# Mutations in a minibinder against a DUF6504 domain-containing protein

The target is a DUF6504 domain-containing protein from the Cyanobacteriota/Melainabacteria group.

Target sequence: MKVDAKIKVAVIFEKGQVLPRWFVWEDRKYDVRSINYTWSDYQGDEKITRFAVSDGSNSYELAFNSKQISWRLHKVYSSP

Starting binder sequence: MSKEEVKRELEKIAEKVAKLLEEGKSADEIFEESKKDWLELYKKNGSKSEGQDNLIVRDPEKGRIYVMSGDIDDDDIESDLDFFKDFLKSL

Folding the sequences together gives this model.
Amino acid sequence: MKVDAKIKVAVIFEKGQVLPRWFVWEDRKYDVRSINYTWSDYQGDEKITRFAVSDGSNSYELAFNSKQISWRLHKVYSSP
Amino acid sequence: MSKEEVKRELEKIAEKVAKLLEEGKSADEIFEESKKDWLELYKKNGSKSEGQDNLIVRDPEKGRIYVMSGDIDDDDIESDLDFFKDFLKSL
């Protein structure tokens, strides 16, 4: 399910890694239990780094725009 | 407030948080000592934000940078305070 929403993210930068720890979407907190896949692409001339993450129940795609230093929730992969 | 003014105020808050962490203060103590600074930023930021704001707390001993990223001009001040408090607990 495509969402494309601004989110609040707590993140750690450590020795060349970007590690989202948890995020808030619609006033609910979601813990990142695992980062399953990381990749990058471009939106126009802006590099977007994407994280396929899990909170233990559902999976999410987080998008980090390194030029704007901003985070979006792009997709939610929920079990019906 | 302008984007640069918000960034500067967030840097002041981040420096205070980092100092209190070095002094061994608990997350609750840091929150209570920082809460007014956070709320004052909300009061001053009465104009629209041009992007997400970042609170950047550096910990050179661990080689880590902790970042709290999000909009400060959100109408839900209680949710933003909870976010800040949870962030402090994660340091």
């Amino acid at each position: 399910m495509k969402v494309d929403a601004k989110i609040k993210v707590a993140v750690i930068f450590e020795k060349g890694q970007v590690l989202p720890r948890w995020f808030v979407w619609e006033d609910r907190k979601y813990d990142v239990r695992s980062i399953n896949y990381t990749w990058s692409d471009y939106q126009g001339d802006e590099k977007i780094t994407r994280f396929a993450v899990s909170d233990g129940s559902n999976s999410y795609e987080l998008a980090f725009n390194s030029k704007q230093i901003s985070w979006r929730l792009h997709k939610v992969y929920s079990s019906p | 407030m302008s984007k640069e003014e918000v960034k500067r105020e967030l840097e002041k808050i981040a420096e205070k948080v980092a100092k209190l962490l070095e002094e061994g203060k608990s997350a609750d103590e840091i929150f209570e000592e920082s809460k007014k600074d956070w709320l004052e930023l909300y009061k001053k930021n009465g104009s629209k934000s041009e992007g997400q704001d970042n609170l950047i707390v550096r910990d050179p001993e661990k080689g880590r940078i902790y970042v709290m990223s999000g909009d400060i001009d959100d109408d839900d001040i209680e949710s933003d305070l909870d976010f800040f408090k949870d962030f402090l607990k994660s340091l």

All structures and binding outcomes are predictions drawn from modeled interfaces, not measurements.

## M68I + S69D

Both mutations lie in binder strand 2, where M68 grazes target V9 and S69 pairs with it through a backbone hydrogen bond. Relative to the starting design, the predicted interaction is far weaker, and the variant is dropped. No reliable pose emerges. A branched residue and a new charge might each disturb the strand pairing, but their effects cannot be separated.

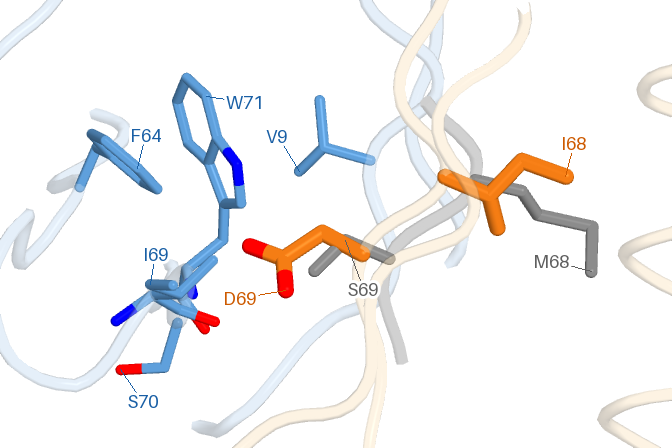
Binder M68I + S69D near target V9, I69 and W71, with old side chains in gray, new ones in orange and target residues in blue. The close-ups each come from a single predicted structure, whose polar contacts are dashed; only those that persist from model to model count as bonds in the text.

## V67M + F87W

Binder V67 pairs with the backbone of target V11 and rests against F13, while F87, in helix 3, brushes target A10 and W22. Incorporating V67M + F87W is expected to reduce affinity sharply, so the starting design stays. The complex cannot be modeled with confidence. Both replacements are larger, and either may crowd the interface.

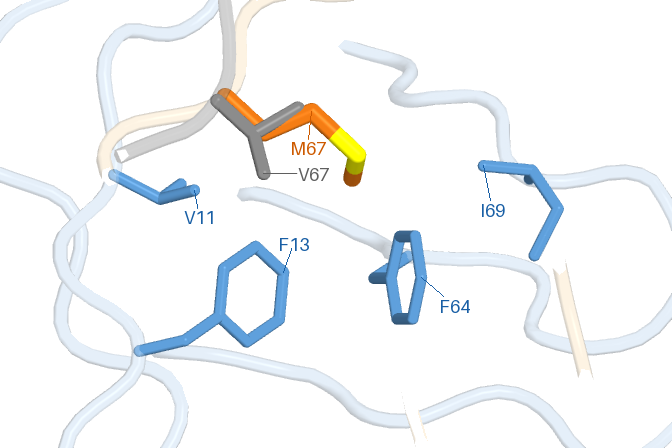
Binder V67M near target V11 and F13.

## R64E + S69Q

Binder R64, in strand 2, lies against target I12 and E14 and forms a salt bridge with the latter. S69 pairs with target V9. With these mutations, predicted binding is severely compromised, and neither is kept. No dependable pose results. Glutamate at 64 could repel target E14, although the longer side chain at 69 may also be responsible.

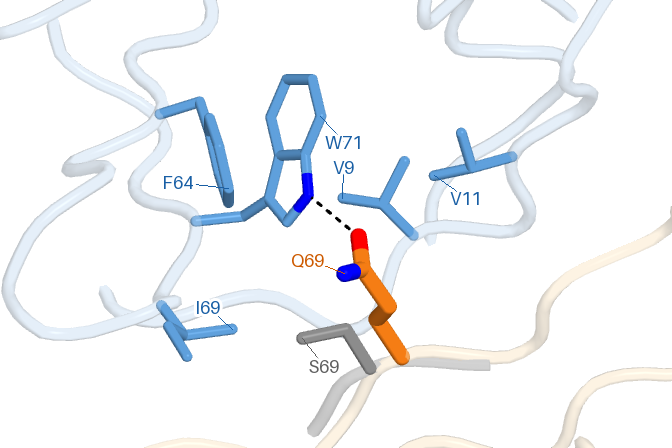
Binder S69Q near target V9, V11 and W71.

## R64K + D71T

Binder R64 supplies the salt bridge to target E14, and loop residue D71 only skims target K6 and K8. Predicted binding moves in neither direction, and the starting design is retained. Binder K64 still touches target I12 and E14 without the salt bridge, while T71 makes no lasting contact. The bridge therefore appears dispensable.

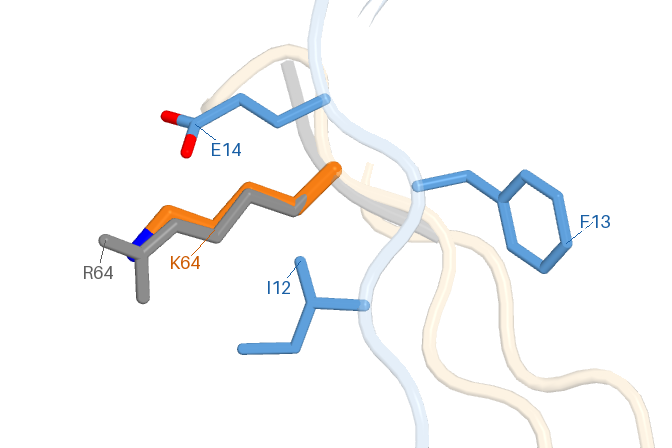
Binder R64K beside target I12, F13 and E14.

## S34T + F83Y

Binder S34, in helix 2, has no stable target contact, whereas F83, in helix 3, sits against target K8, V9, W22 and V24. The pair is predicted to be favorable and becomes the best design so far.

Binder Y83 keeps contact with target K8 and V24 and hydrogen bonds to the D27 backbone, while T34 stays out of contact. Binder M68 now reaches target K8 and D86 reaches K29, but S79 loses its hydrogen bond to D27. Tyrosine plausibly suits a spot where nonpolar surface meets a polar loop, though this variant does not isolate its contribution.

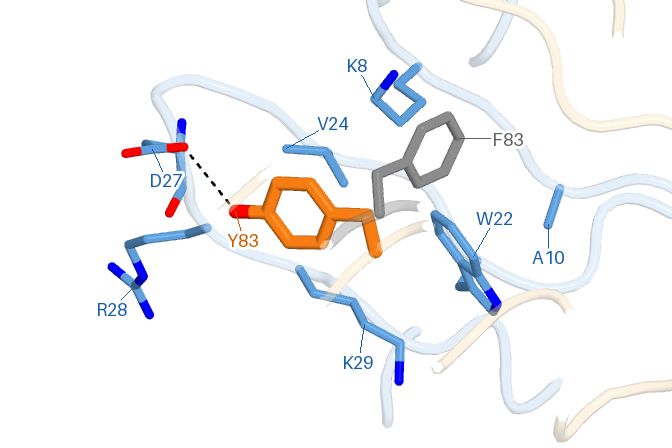
Binder F83Y among target K8, W22, V24 and D27.

## Q52E + F87A

Binder loop residue Q52 hydrogen bonds to the backbone of target I7 and W71 and touches S70. F87 lightly contacts target A10 and W22. Relative to the best design so far, the modeled interaction is much weaker, and the variant is discarded. Its pose is unresolved. Glutamate lacks glutamine's hydrogen bond donor and alanine removes a ring that may support helix 3, so either could matter.

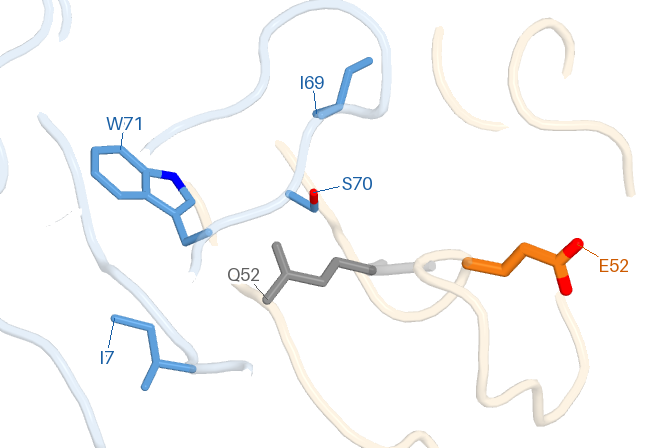
Binder Q52E near target I7, S70 and W71.

## R64P + S69K

Binder R64 contacts target I12 and E14, and S69 pairs with target V9 further along the same strand. Incorporating these mutations is predicted to cut affinity steeply, and they are rejected. No trustworthy pose is found. Proline fits poorly in strands and lysine is much longer than serine, so both are plausible causes.

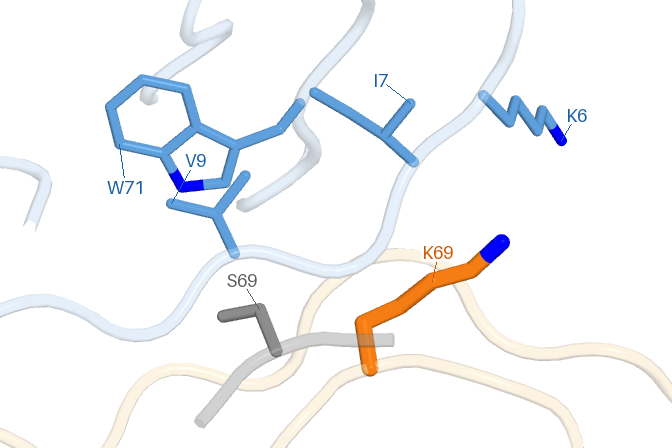
Binder S69K near target I7, V9 and W71.

## Q52W + S69K

Binder Q52 bonds to the backbone of target I7 and W71, and S69 to that of V9. Binding would probably be greatly compromised by this pair, which is not kept.

Binder W52 has no persistent target contact. K69 preserves the backbone pairing and touches target I69, but binder V67 loses its side-chain contact with target V11. Lysine can thus be accommodated in a modeled complex, and the decline may reflect the lost loop contacts, a strained fit around 69, or both.

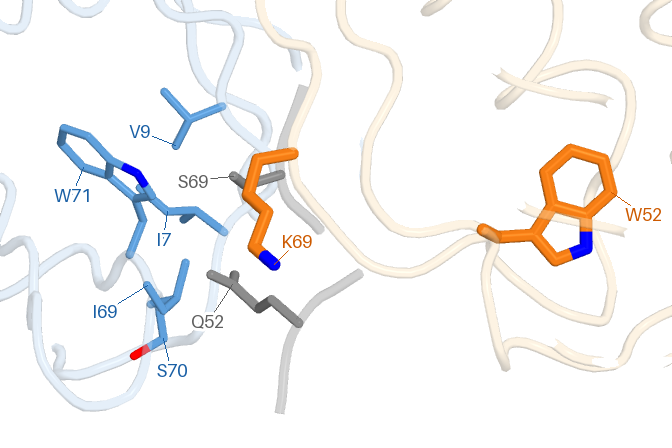
Binder Q52W + S69K near target I7, V9, I69, S70 and W71.

## M68Y + D80E

In the best design so far, binder M68 lies against target K8 and W22, and D80, in helix 3, forms a salt bridge with K8. Predicted binding moves upward, and both mutations are carried forward.

Binder Y68 and E80 keep the same partners, while V67 loses its side-chain contact with target V11, so the contacts alone do not explain the gain. An aromatic ring may fit better against the lysine chain and tryptophan, or the longer acid may reach K8 more easily.

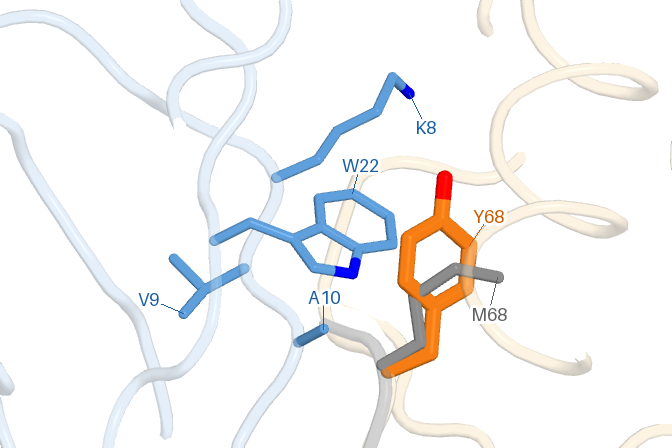
Binder M68Y beside target K8 and W22.

## S2T + Y83F

Binder S2, near the N-terminus, makes no regular target contact. Y83 touches target K8 and V24 and bonds to the D27 backbone. The pair has no appreciable predicted effect and is not adopted.

Binder T2 remains out of contact, F83 rests against target V24 and D27 without the hydrogen bond, and V67 regains contact with target V11. The hydroxyl seems unnecessary here, which cautions against crediting it with the earlier gain.

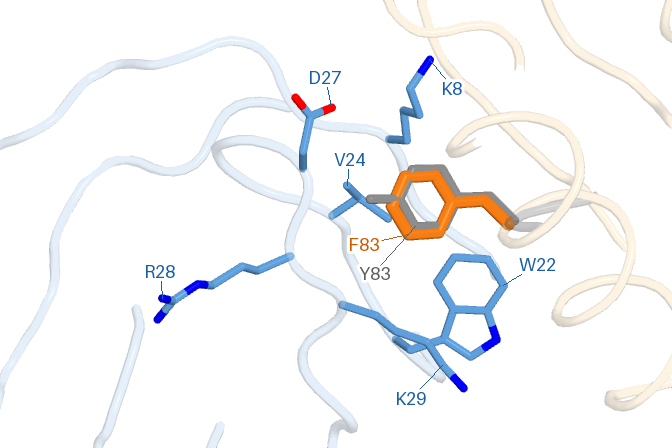
Binder Y83F near target K8, V24 and D27.

## E50D + L91I

Neither binder loop residue E50 nor the C-terminal L91 contacts the target consistently. Relative to the best design so far, the predicted interaction is stronger, and this variant takes its place.

Binder D50 forms a hydrogen bond involving the backbone with target K6, while I91 stays out of contact. Binder N54 now touches target I69 and bonds to its backbone, and V67 lies against target V11. The shorter acid may help the loop settle against the target, but an indirect effect of L91I cannot be excluded.

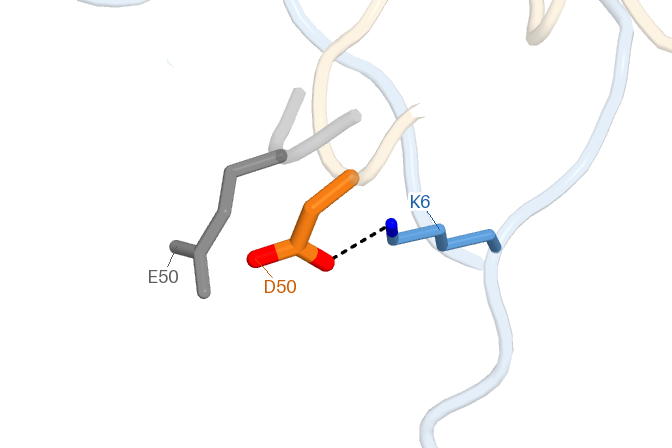
Binder E50D near target K6, with the old binder laid onto the new pose.

## S69A + S90T

Binder S69 pairs with target V9, and S90, at the end of helix 3, hydrogen bonds to target R21 and W22. Incorporating S69A + S90T is expected to leave affinity essentially unaltered, so neither is kept.

Binder A69 preserves the pairing, and T90 keeps the bond to target W22 while simply resting against R21. Binder G51 and Q52 take over from D50 at target K6, and the D71 bond to target K8 and F87 contact with W22 disappear. Position 69 appears to tolerate a small side chain without a hydroxyl.

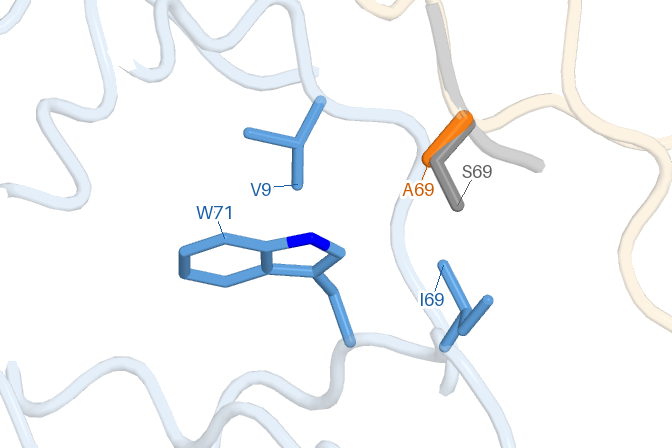
Binder S69A near target V9, I69 and W71.

## R64K + D86E

Binder R64 forms a salt bridge with target E14. D86, in helix 3, touches target W22 and forms a salt bridge with K29. With both mutated, binding would probably be unaffected, and the best design so far stands.

Binder K64 again keeps its neighbors but not the bridge, E86 reproduces the aspartate's contacts, and N54 no longer rests against target I69. Either acid seems able to reach the flexible target K29.

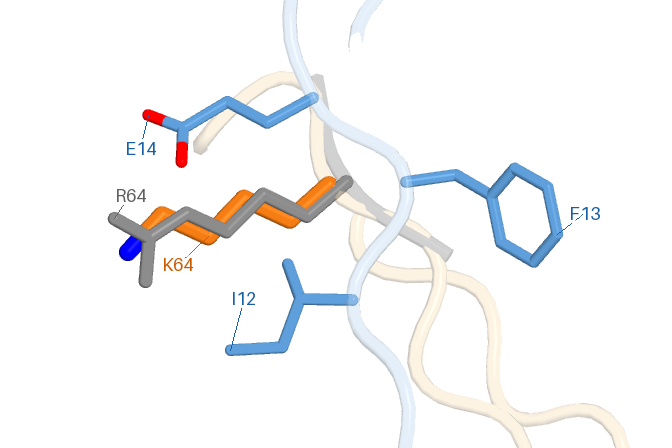
Binder R64K next to target I12, F13 and E14.

## V67A + E80N

Binder V67 pairs with target V11 and touches the V11 and F13 side chains, while E80 forms a salt bridge with target K8. Predicted binding shows no real shift, and the variant is set aside.

Binder A67 retains the pairing and the contact with target F13, which I65 now also touches. N80 disengages and D71 loses its bond to target K8, but binder D75 forms a salt bridge with that lysine. These neighbors may compensate for what is removed.

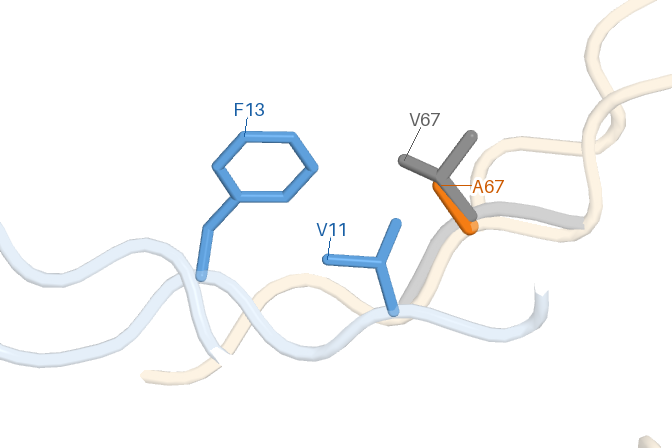
Binder V67A beside target V11 and F13.

## R64K + I65V

Binder R64 contacts target I12 and E14, and the adjacent I65 pairs with the backbone of target F13. The mutations are predicted to be neutral and are not carried forward. Binder K64 once more gives up the salt bridge, and V65 preserves the pairing, probably because valine suits a strand much as isoleucine does.

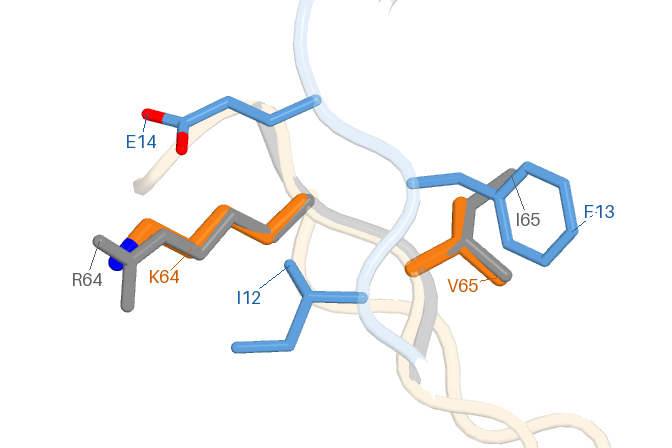
Binder R64K + I65V along target I12, F13 and E14.

## V67I + E80S

Binder V67 sits against target V11 and F13, and E80 offsets the charge of target K8. Relative to the best design so far, the modeled interaction is neither stronger nor weaker, so nothing is adopted.

Binder I67 keeps its backbone and side-chain contacts with target V11 but not with F13, and F87 loses contact with target W22. S80 makes no stable contact, and binder D75 again bridges to target K8, suggesting that the countercharge need not come from position 80.

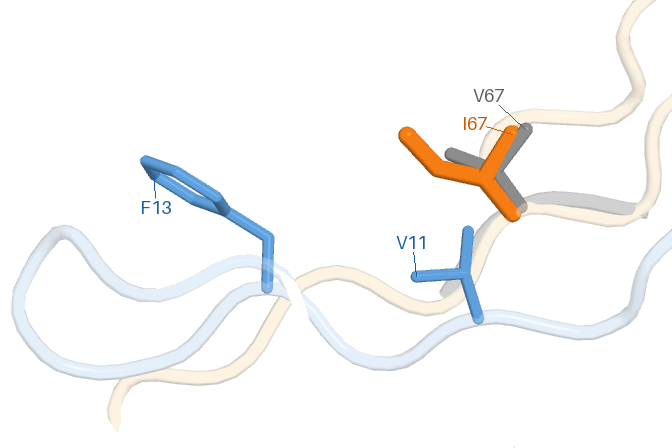
Binder V67I beside target V11 and F13.

## Q52F + Y83F

At this stage binder Q52 touches only target S70, while Y83 contacts target V24 and bonds to the D27 backbone. Incorporating Q52F + Y83F is predicted to make little difference to affinity, and the pair is not kept.

Binder F52 lies against target K6, S70 and W71, and F83 against V24 and D27. Position 52 can therefore accept an aromatic ring in this setting, where glutamine's earlier hydrogen bonds are already absent.

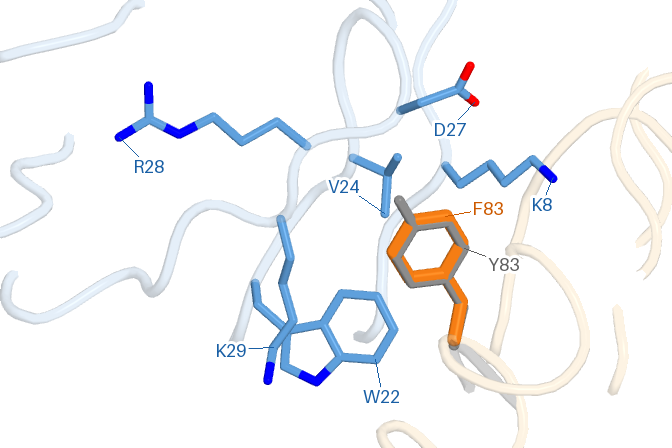
Binder Y83F beside target V24 and D27.

## The final design and what the predictions favor

The best design overall carries S34T + E50D + M68Y + D80E + F83Y + L91I. It is predicted to bind far better than the starting design, with a confidently modeled interface.

Final binder sequence: MSKEEVKRELEKIAEKVAKLLEEGKSADEIFEETKKDWLELYKKNGSKSDGQDNLIVRDPEKGRIYVYSGDIDDDDIESELDYFKDFLKSI

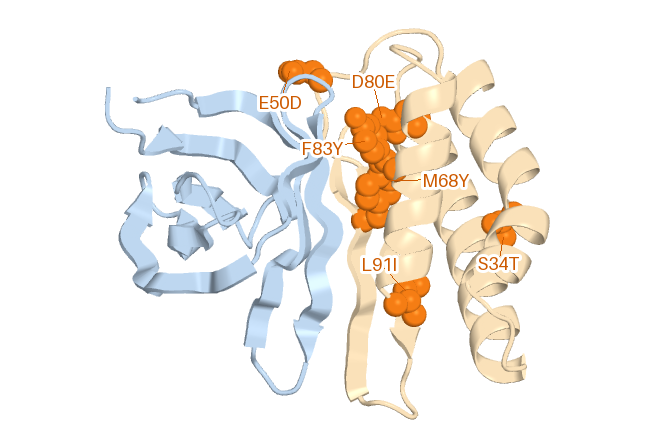
The final complex, with the target in pale blue, the binder in pale orange and side chains that differ from the start as orange spheres.

The predictions favor a binder that pairs its strand backbone at positions 65, 67 and 69 with target F13, V11 and V9. Compatible side chains are isoleucine or valine at 65, valine, alanine or isoleucine at 67, and serine or alanine at 69. Binder Y66 covers target I12, and arginine or lysine at 64 lies beside target E14. In the final design, binder D50, Q52 and N54 extend the interface to target K6, S70 and I69.

Around target K8, W22 and V24, the models favor aromatic residues: tyrosine at binder 68, tyrosine or phenylalanine at 83, and phenylalanine at 87. They also place an acid at 80 or 75 against target K8, an acid at 86 against K29, and serine or threonine at 90 against W22.

The predictions argue against charged or long side chains at binder 69, glutamate or proline at 64, glutamate or tryptophan at 52, methionine at 67, isoleucine at 68, and alanine or tryptophan at 87. Each appears only alongside another mutation, so these cautions are provisional, with the repeated predicted losses at position 69 giving the most consistent warning.